# Nanobody interface with a DUF5658 domain-containing protein

Target, an archaeal DUF5658 domain-containing protein: MRIPGNIEGIAYRLVAVGIALDHLSTRIGLLNPLIREFNPFTVNLAQNSLWPPFDAFMLSVAIAIPALFIRKTRLDGRKVMLLFPLIFGAARLGAALHNFALIILWA

Starting nanobody (numbered sequentially, like the target): QVQLVESGGGSVQPGGSLRLSCVVSGYTPSISAVGWFRQVPGKGLEWVSGIDVKSGITYYADSVKGRFTISQDNAKNTVYLQMNSLKPEDTAMYYCAASDAPYGHLVLFAYWGKGTQVTVSS

Modelled complex:
């Protein structure tokens, strides 16, 4: 089965949008004092003002490594490197949708 | 129906200690988080501490970190808040609250106790 030619662009947009919306929905949700963040990784990073810089690094890596690997090698199946931005982006978008649903249902 | 009952409040001098208890009953297998909030009359609710009851991971507000310790005893369905080095600004009504939201995301504390008063004054 062939991977569509534009899947690379879709993968990168998914991870970028997923991360951005996760940050936005978290900031909006935390305006309600009855809503708290119980993801220990995120809480530790946020307490040290490191969550946005960490995710900027992760976004950069999620794009740069697959893009470089795809362009610099001729290995069959090299586009499998896109699984990381696809899966990570989908997970972050899912977290954002959960957060927005919580915000809306509380309202 | 989930019910939360706080106890252990009282009056203490600055620098003293108190231990609050929160007994959780009802459909407790669905409860994923328990936390403590406090309220000074005329001010808004302030989150104090929380515990993920499945993983045991604990969370603290900056204002209490290092002085307060949250813990649990699953055999008694009880969550404790050990409050050390108490200050007059810790004076408030303390509420136990619980959430049934999934682990790893924002949680909403939807179940509440009636509160227990903590007073720190000389």
């Amino acid at each position: 089965m062939r991977i569509p030619g534009n899947i690379e662009g879709i993968a990168y947009r998914l991870v970028a949008v997923g991360i951005a919306l996760d940050h936005l929905s978290t900031r909006i949700g935390l305006l309600n004092p009855l809503i708290r963040e119980f993801n220990p990784f995120t809480v530790n990073l946020a307490q040290n003002s490191l969550w946005p810089p960490f995710d900027a690094f992760m976004l950069s890596v999620a794009i740069a490594i697959p893009a470089l690997f795809i362009r610099k090698t001729r290995l069959d199946g090299r586009k499998v490197m896109l699984l990381f931005p696809l899966i990570f982006g989908a997970a972050r978008l899912g977290a954002a949708l959960h957060n927005f649903a919580l915000i809306i249902l509380w309202a | 129906q989930v019910q939360l009952v706080e106890s252990g409040g009282g009056s203490v001098q600055p620098g003293g200690s108190l231990r609050l208890s929160c007994v959780v009953s009802g459909y407790t297998p669905s409860i994923s988080a328990v936390g403590w909030f406090r309220q000074v009359p005329g001010k808004g609710l302030e989150w104090v501490s929380g515990i993920d009851v499945k993983s045991g991971i604990t969370y603290y507000a900056d204002s209490v970190k290092g002085r307060f310790t949250i813990s649990q005893d699953n055999a008694k369905n009880t969550v404790y808040l050990q409050m050390n080095s108490l200050k007059p600004e810790d004076t408030a009504m303390y509420y136990c609250a619980a959430s049934d939201a999934p682990y790893g995301h924002l949680v909403l504390f939807a179940y509440w106790g009636k509160g227990t008063q903590v007073t720190v004054s000389s």

All structures and effects here were computed, and none was measured by experiment.

## The CDR3 loop

The first mutant, Ser99Ala/Leu106Gly, changed CDR3 of the template (the best design so far, here the starting one). Ser99 had no stable contact, while Leu106 packed against the target's Thr26, Leu30, Ile35, Glu37 and Asn99 and hydrogen-bonded through its backbone to His98. The pair was predicted to weaken affinity greatly. No reliable complex emerged, plausibly because glycine left empty a pocket between the target's helices and strand.

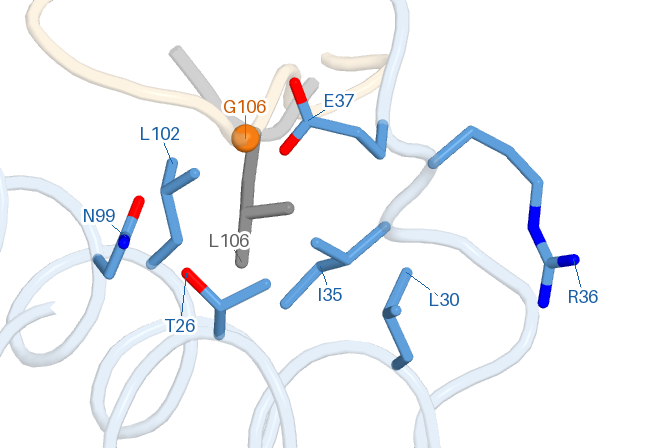
Leu106Gly near target Thr26, Leu30, Ile35 and Asn99, with the old side chain gray, the new one orange and target residues blue. Here and below, any dashes link polar atoms that lie close in one sampled model; the discussion ignores those that don't recur across predictions.

Pro102Asn/Leu106Phe replaced the same leucine and a proline that grazed the target's His98. This mutant was expected to lose much affinity. Its placement was uncertain. A rigid ring may not have fitted the pocket, or losing proline may have loosened the loop.

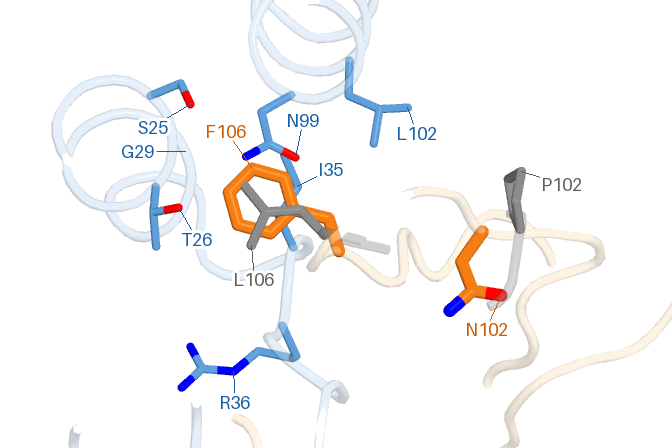
Pro102Asn/Leu106Phe with target Thr26, Ile35, Asn99 and Leu102.

## CDR2 and CDR3 around target Phe38

Tyr59Arg/Leu106Pro paired another change of the pocket leucine with one in CDR2, where Tyr59 packed against the target's Phe38, Pro40 and Val43 and hydrogen-bonded to the Phe38 backbone. If tested, it was predicted to fall far behind the template. No dependable binding mode was found. Arginine brought charge to a nonpolar patch and proline removed a backbone NH, so either could have been responsible.

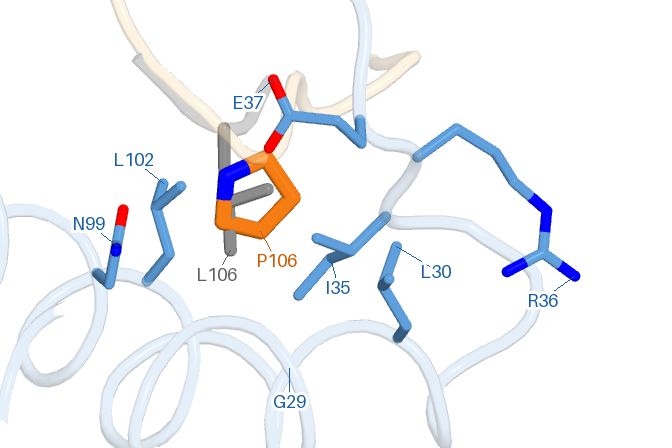
Leu106Pro with target Leu30, Ile35, Glu37 and Asn99.

Tyr59Phe removed only the hydroxyl that bonded to the target's Phe38 backbone. The predicted call was enhanced binding, and this mutant became the template. Phe59 lost the hydrogen bond but still lay against the target's Phe38, Pro40 and Val43. The bond perhaps did not repay the cost of taking the hydroxyl out of water.

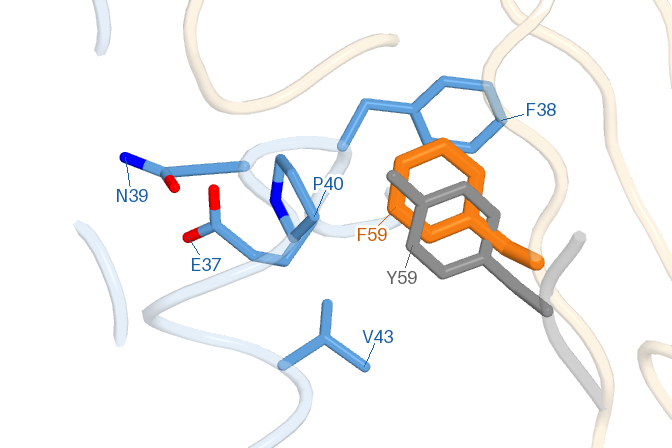
Tyr59Phe with target Phe38, Pro40 and Val43.

Ala33Pro/His105Glu changed a CDR1 alanine resting on the target's Phe38 and a CDR3 histidine that touched Ala95 and shared a backbone hydrogen bond with Phe38. Under these changes, the modelled interface became weaker. Pro33 kept its contact and Glu105 kept the bond, but the packing on target Ala95 disappeared. A carboxylate may have suited that helix surface less well than a ring.

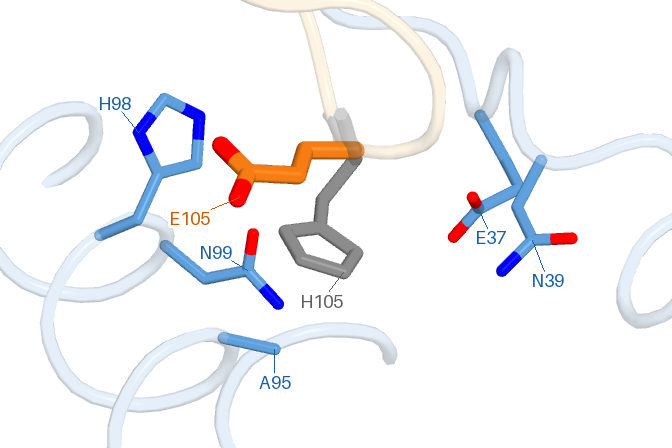
His105Glu with target Glu37, Ala95 and His98.

Phe59Lys/Asp100Ser replaced the ring on the target's Phe38, Pro40 and Val43, along with a CDR3 aspartate that had no lasting contact. The computed verdict was much worse binding. The complex could not be modelled with confidence. Lysine was probably a poor match for the nonpolar patch, although Asp100 might also have supported the loop.

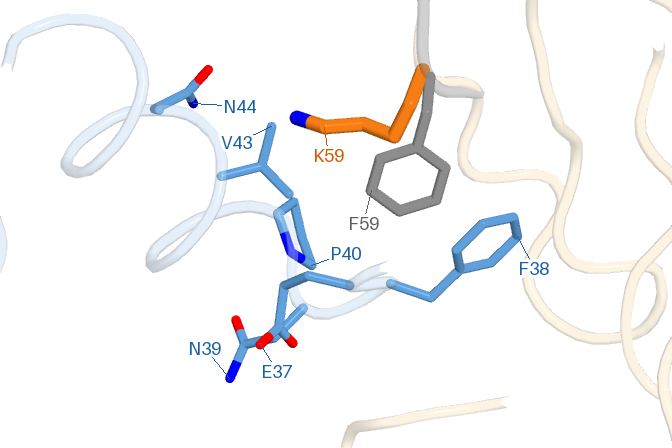
Phe59Lys, laid onto the earlier design's pose, with target Phe38, Pro40 and Val43.

## CDR3 along the target's strand and helices

Leu106Glu/Leu108Gln changed the pocket leucine, which in this template also reached the target's Gly29, and a leucine lying against the target's Leu34, Ile35 and Trp106. The changes were predicted to weaken affinity sharply. No trustworthy pose remained. Both put polar groups into hydrophobic sites, and Glu106 may also have been repelled by the target's Glu37.

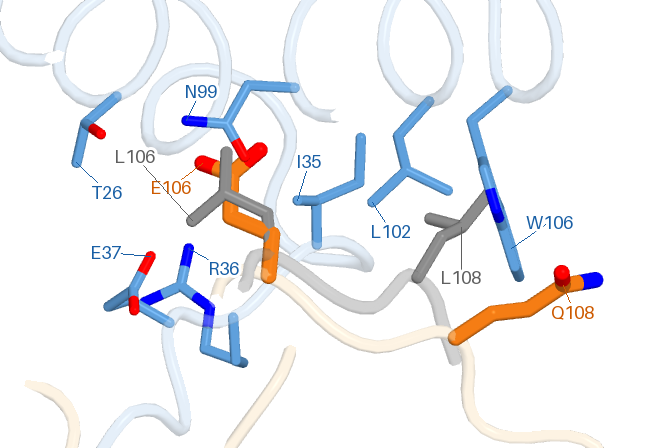
Leu106Glu/Leu108Gln with target Ile35, Glu37, Leu102 and Trp106.

Leu108Ile/Ala110Lys altered the leucine on the target's Leu34, Ile35 and Trp106, and an alanine with no consistent contact. The mutant was expected to gain affinity, and it became the template. Ile108 kept those neighbors and added the target's Leu102, while Lys110 brushed Trp106. The binder's Tyr60 backbone also gained a hydrogen bond to target Gln47. Isoleucine's branching may have favored an extended backbone, and lysine can lie against a tryptophan ring, but neither change was tried alone.

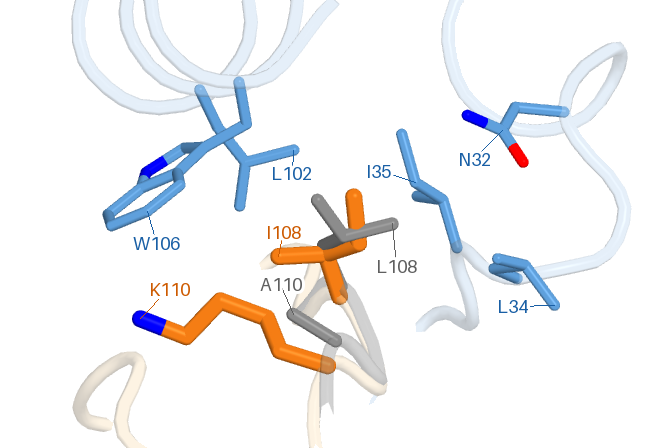
Leu108Ile/Ala110Lys with target Leu34, Ile35, Leu102 and Trp106.

In Ala101Thr/Tyr103Leu, the old alanine had only skimmed the target's Leu102, and the tyrosine had made no persistent contact. The prediction put this mutant ahead of the template, so both changes were carried forward. Thr101 lightly touched the target's His98 and Leu102, Leu103 packed against Phe38, and the binder's Leu106 regained contact with Gly29. Extra nonpolar cover for Phe38 was a plausible reason, though the threonine may have contributed.

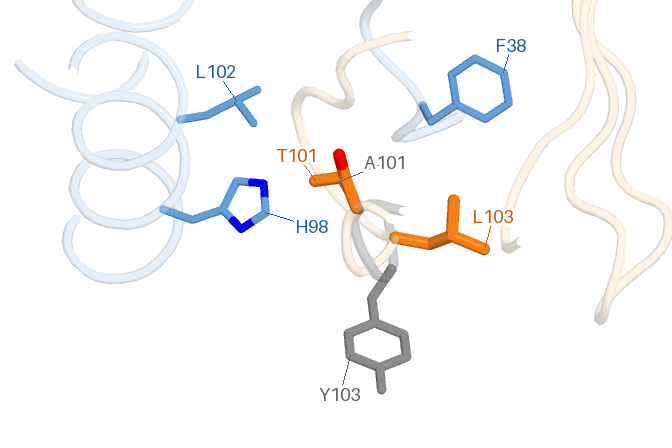
Ala101Thr/Tyr103Leu with target Phe38, His98 and Leu102.

Pro102Ser/Val107Pro replaced the proline at the edge of the target's His98 and a valine that touched Phe38 and paired backbone to backbone with Arg36. The predicted call was greatly reduced binding. The nanobody found no convincing position. Proline cannot donate a backbone hydrogen bond and probably disrupted the strand pairing, while serine may have made the loop more mobile.

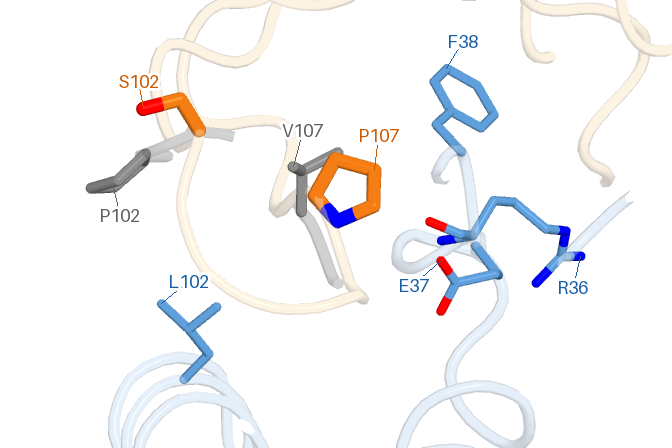
Pro102Ser/Val107Pro with target Arg36, Glu37 and Phe38.

Ala33Leu/Ile108Tyr enlarged the alanine against the target's Phe38 and the isoleucine among its Leu34, Ile35, Leu102 and Trp106. With these changes, the interface was computed to become far weaker. The model gave no reliable arrangement, suggesting that at least one site lacked room for a larger side chain.

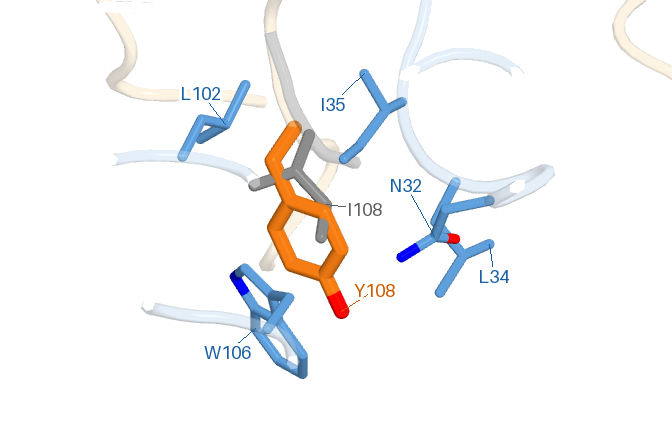
Ile108Tyr with target Leu34, Ile35, Leu102 and Trp106.

Leu106Thr/Phe109Trp changed the pocket leucine and a phenylalanine that packed against the target's Arg36 and Phe38 and shared a backbone hydrogen bond with Leu34. The predicted verdict on binding was far worse. The pose was again unresolved. Threonine may have been too short to fill the pocket, or tryptophan too bulky beside the target's Phe38.

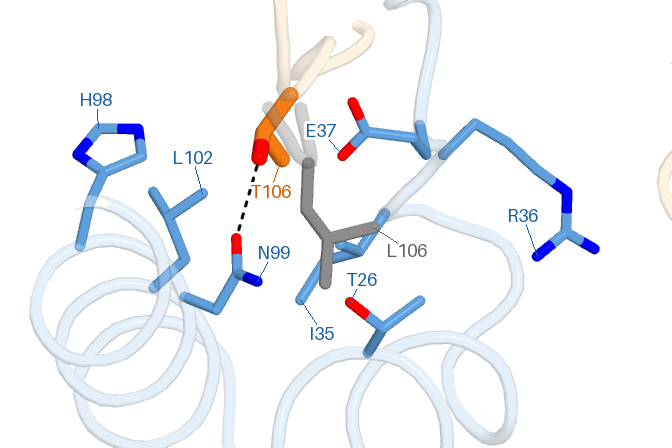
Leu106Thr with target Thr26, Ile35, Glu37 and Asn99.

## The CDR2 patch and the CDR3 pocket

Phe59Leu/Lys110Phe exchanged the ring on the target's Phe38, Pro40 and Val43, and the lysine that now lay against its Trp106. This pair was predicted to weaken affinity greatly. Phe110 kept the contact with target Trp106, but Leu59 no longer reached Pro40, and the binder's framework Trp47 lost Phe38. The losses suggested that this patch needed a flat ring as well as hydrophobicity, though an effect of Phe110 could not be excluded.

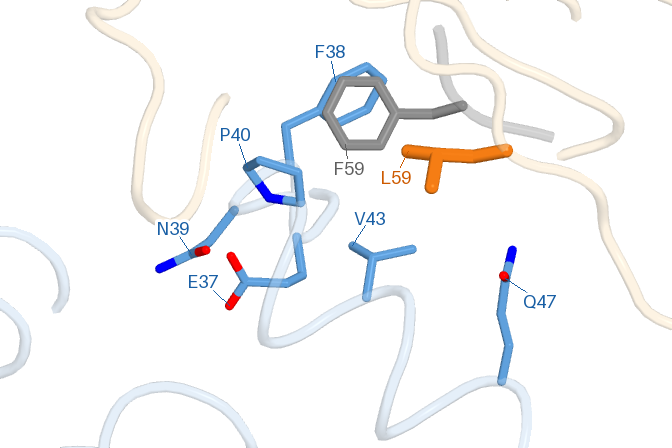
Phe59Leu with target Phe38, Pro40 and Val43.

Ile51Val/Leu106Gln changed a CDR2 residue in faint contact with the target's Phe38, together with the pocket leucine. The mutant was expected to lose affinity. Val51 touched Phe38 just as faintly. Gln106 kept the backbone bonds to the target's His98 and Asn99, hydrogen-bonded to the Thr26 backbone and touched Arg36, but stopped packing against Thr26, Gly29 and Leu30. Contact with target Leu102 was gained by the binder's Thr101 and lost by Ile108. Glutamine's similar length and new bond may have partly offset the missing nonpolar packing.

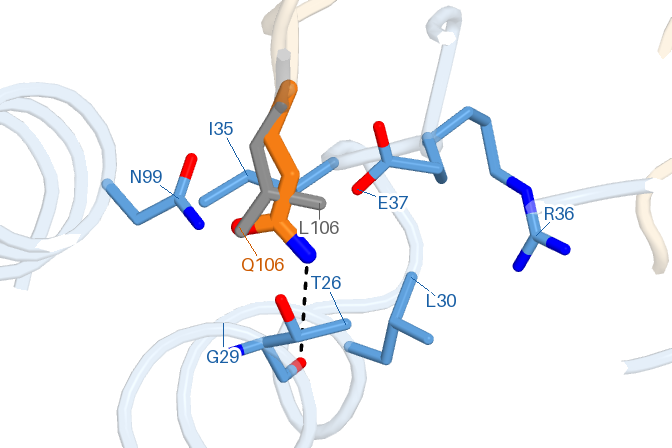
Leu106Gln with target Thr26, Gly29, Leu30 and Asn99.

Leu106Gly/Ile108Leu replaced the pocket leucine and the isoleucine against the target's Leu34, Ile35, Leu102 and Trp106. If tested, it was predicted to trail far behind the template. Gly106 retained only a backbone bond to the target's His98, and Leu108 touched only Leu34. The binder's His105 shifted from target His98 to Asn39, and its Trp47 and Leu103 lost Phe38. Since leucine at 108 had packed well in earlier templates, the emptied pocket was the likelier cause.

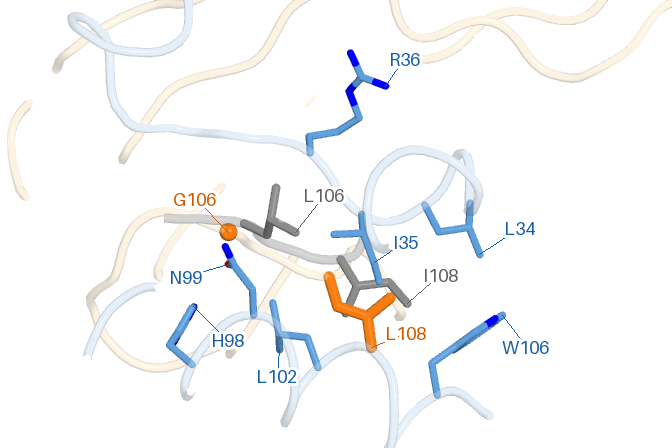
Leu106Gly/Ile108Leu with target Leu34, Ile35, His98 and Asn99.

## Around target Trp106 and Phe38

Ile108Leu/Lys110Trp changed both residues that packed against the target's Trp106. The computed call was reduced binding. Leu108 kept all of isoleucine's neighbors and Thr101 gained packing on the target's Leu102, but Trp110 made no stable contact. Losing the lysine contact may have mattered, as may a subtler difference in fit at 108.

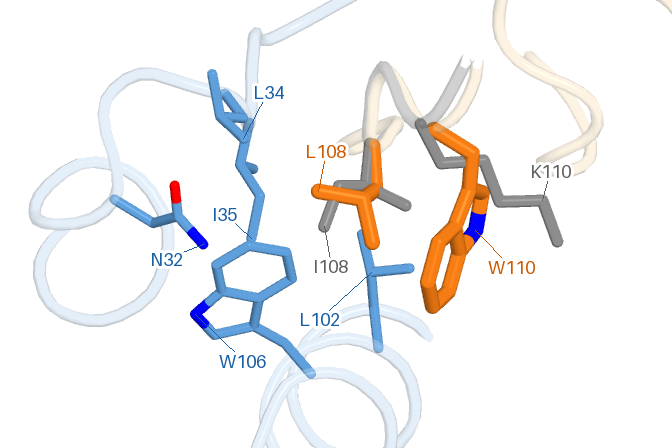
Ile108Leu/Lys110Trp with target Leu34, Ile35, Leu102 and Trp106.

Asp52Glu/Phe109Leu changed a CDR2 aspartate that grazed the target's Phe38 and the ring packed against its Arg36 and Phe38. Under this pair, the predicted interface became much weaker. Glu52 remained marginal. Leu109 kept the backbone bond to target Leu34 and the Arg36 contact, but lost Phe38. The binder's Trp47 and Leu103 lost Phe38 too, as did the His105 backbone bond. The ring at 109 probably helped hold this cluster together.

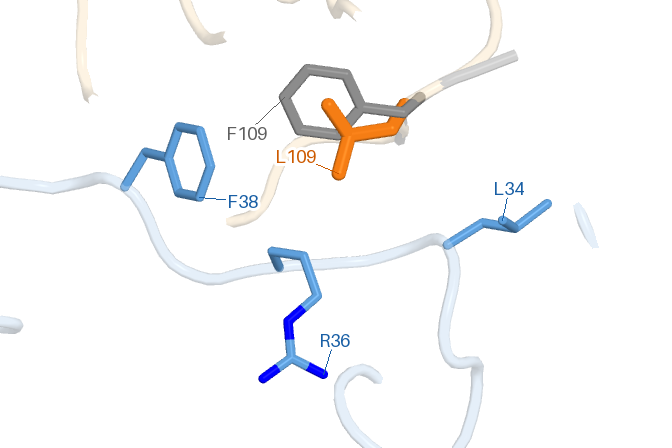
Phe109Leu with target Leu34, Arg36 and Phe38.

Phe59Tyr/Val107Ile altered the ring on the target's Phe38, Pro40 and Val43, and the valine that bonded to Arg36 and touched Phe38. The modelled verdict was worse binding. Tyr59 restored the hydrogen bond to the Phe38 backbone, and Ile107 kept valine's contacts. However, the binder's Phe37 lost target Arg36, and its Trp47 and Leu103 lost Phe38. This agreed with the earlier preference for phenylalanine at 59, although the larger isoleucine may also have crowded the cluster.

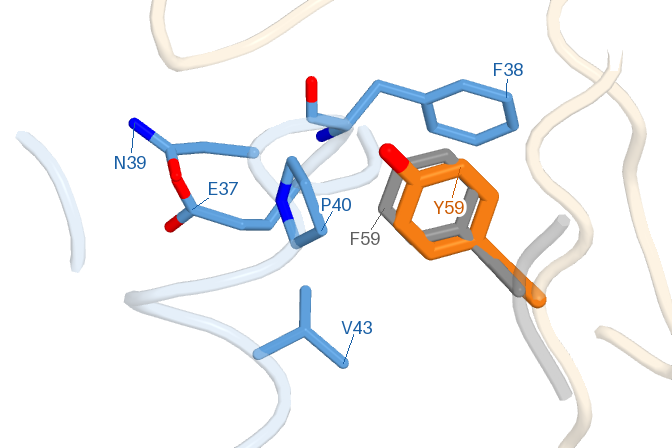
Phe59Tyr with target Phe38, Pro40 and Val43.

## What the target wants from a binder

The best design carried Tyr59Phe/Ala101Thr/Tyr103Leu/Leu108Ile/Ala110Lys. It had a confidently modelled interface and was predicted to bind far better than the starting nanobody.

Its sequence: QVQLVESGGGSVQPGGSLRLSCVVSGYTPSISAVGWFRQVPGKGLEWVSGIDVKSGITFYADSVKGRFTISQDNAKNTVYLQMNSLKPEDTAMYYCAASDTPLGHLVIFKYWGKGTQVTVSS

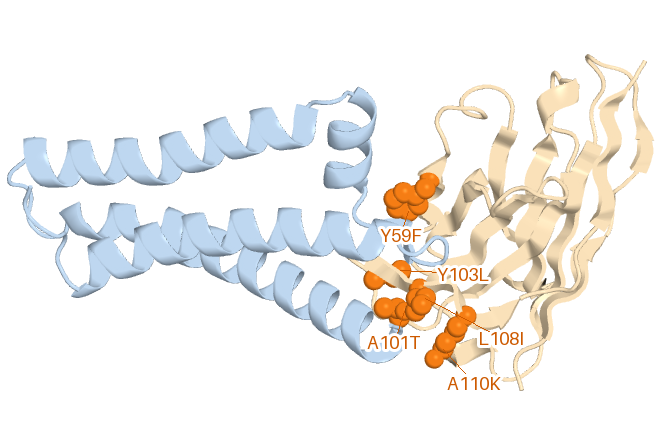
The final complex, with the target pale blue, the binder pale orange and side chains that differ from the start as orange spheres.

The predictions favored a CDR3 that ran along the target's Leu34 to Phe38, with backbone hydrogen bonds from binder positions 105, 107 and 109. Leucine at 106 filled the pocket lined by the target's Thr26, Gly29, Leu30, Ile35, Glu37 and Asn99. Every mutant that replaced it ranked lower, though each also carried another change. Position 108 suited a medium aliphatic side chain against the target's Leu34, Ile35, Leu102 and Trp106, with the best results from isoleucine paired with Lys110.

The target's Phe38 was best served by a nonpolar surround of the binder's Ala33, Trp47, Phe59, Leu103, Val107 and Phe109. The preference for phenylalanine over tyrosine at 59 was the only one shown by a single change.

The predictions argued against charge or loss of the ring at 59, proline at 106 or 107, polar residues at 106 or 108, and a different size at 109. Mutants with extra bulk at 33 or 108, or without Pro102, also fared badly, although paired changes left the individual causes uncertain. At both 59 and 106, nonpolar fit appeared to be worth more than an added hydrogen bond.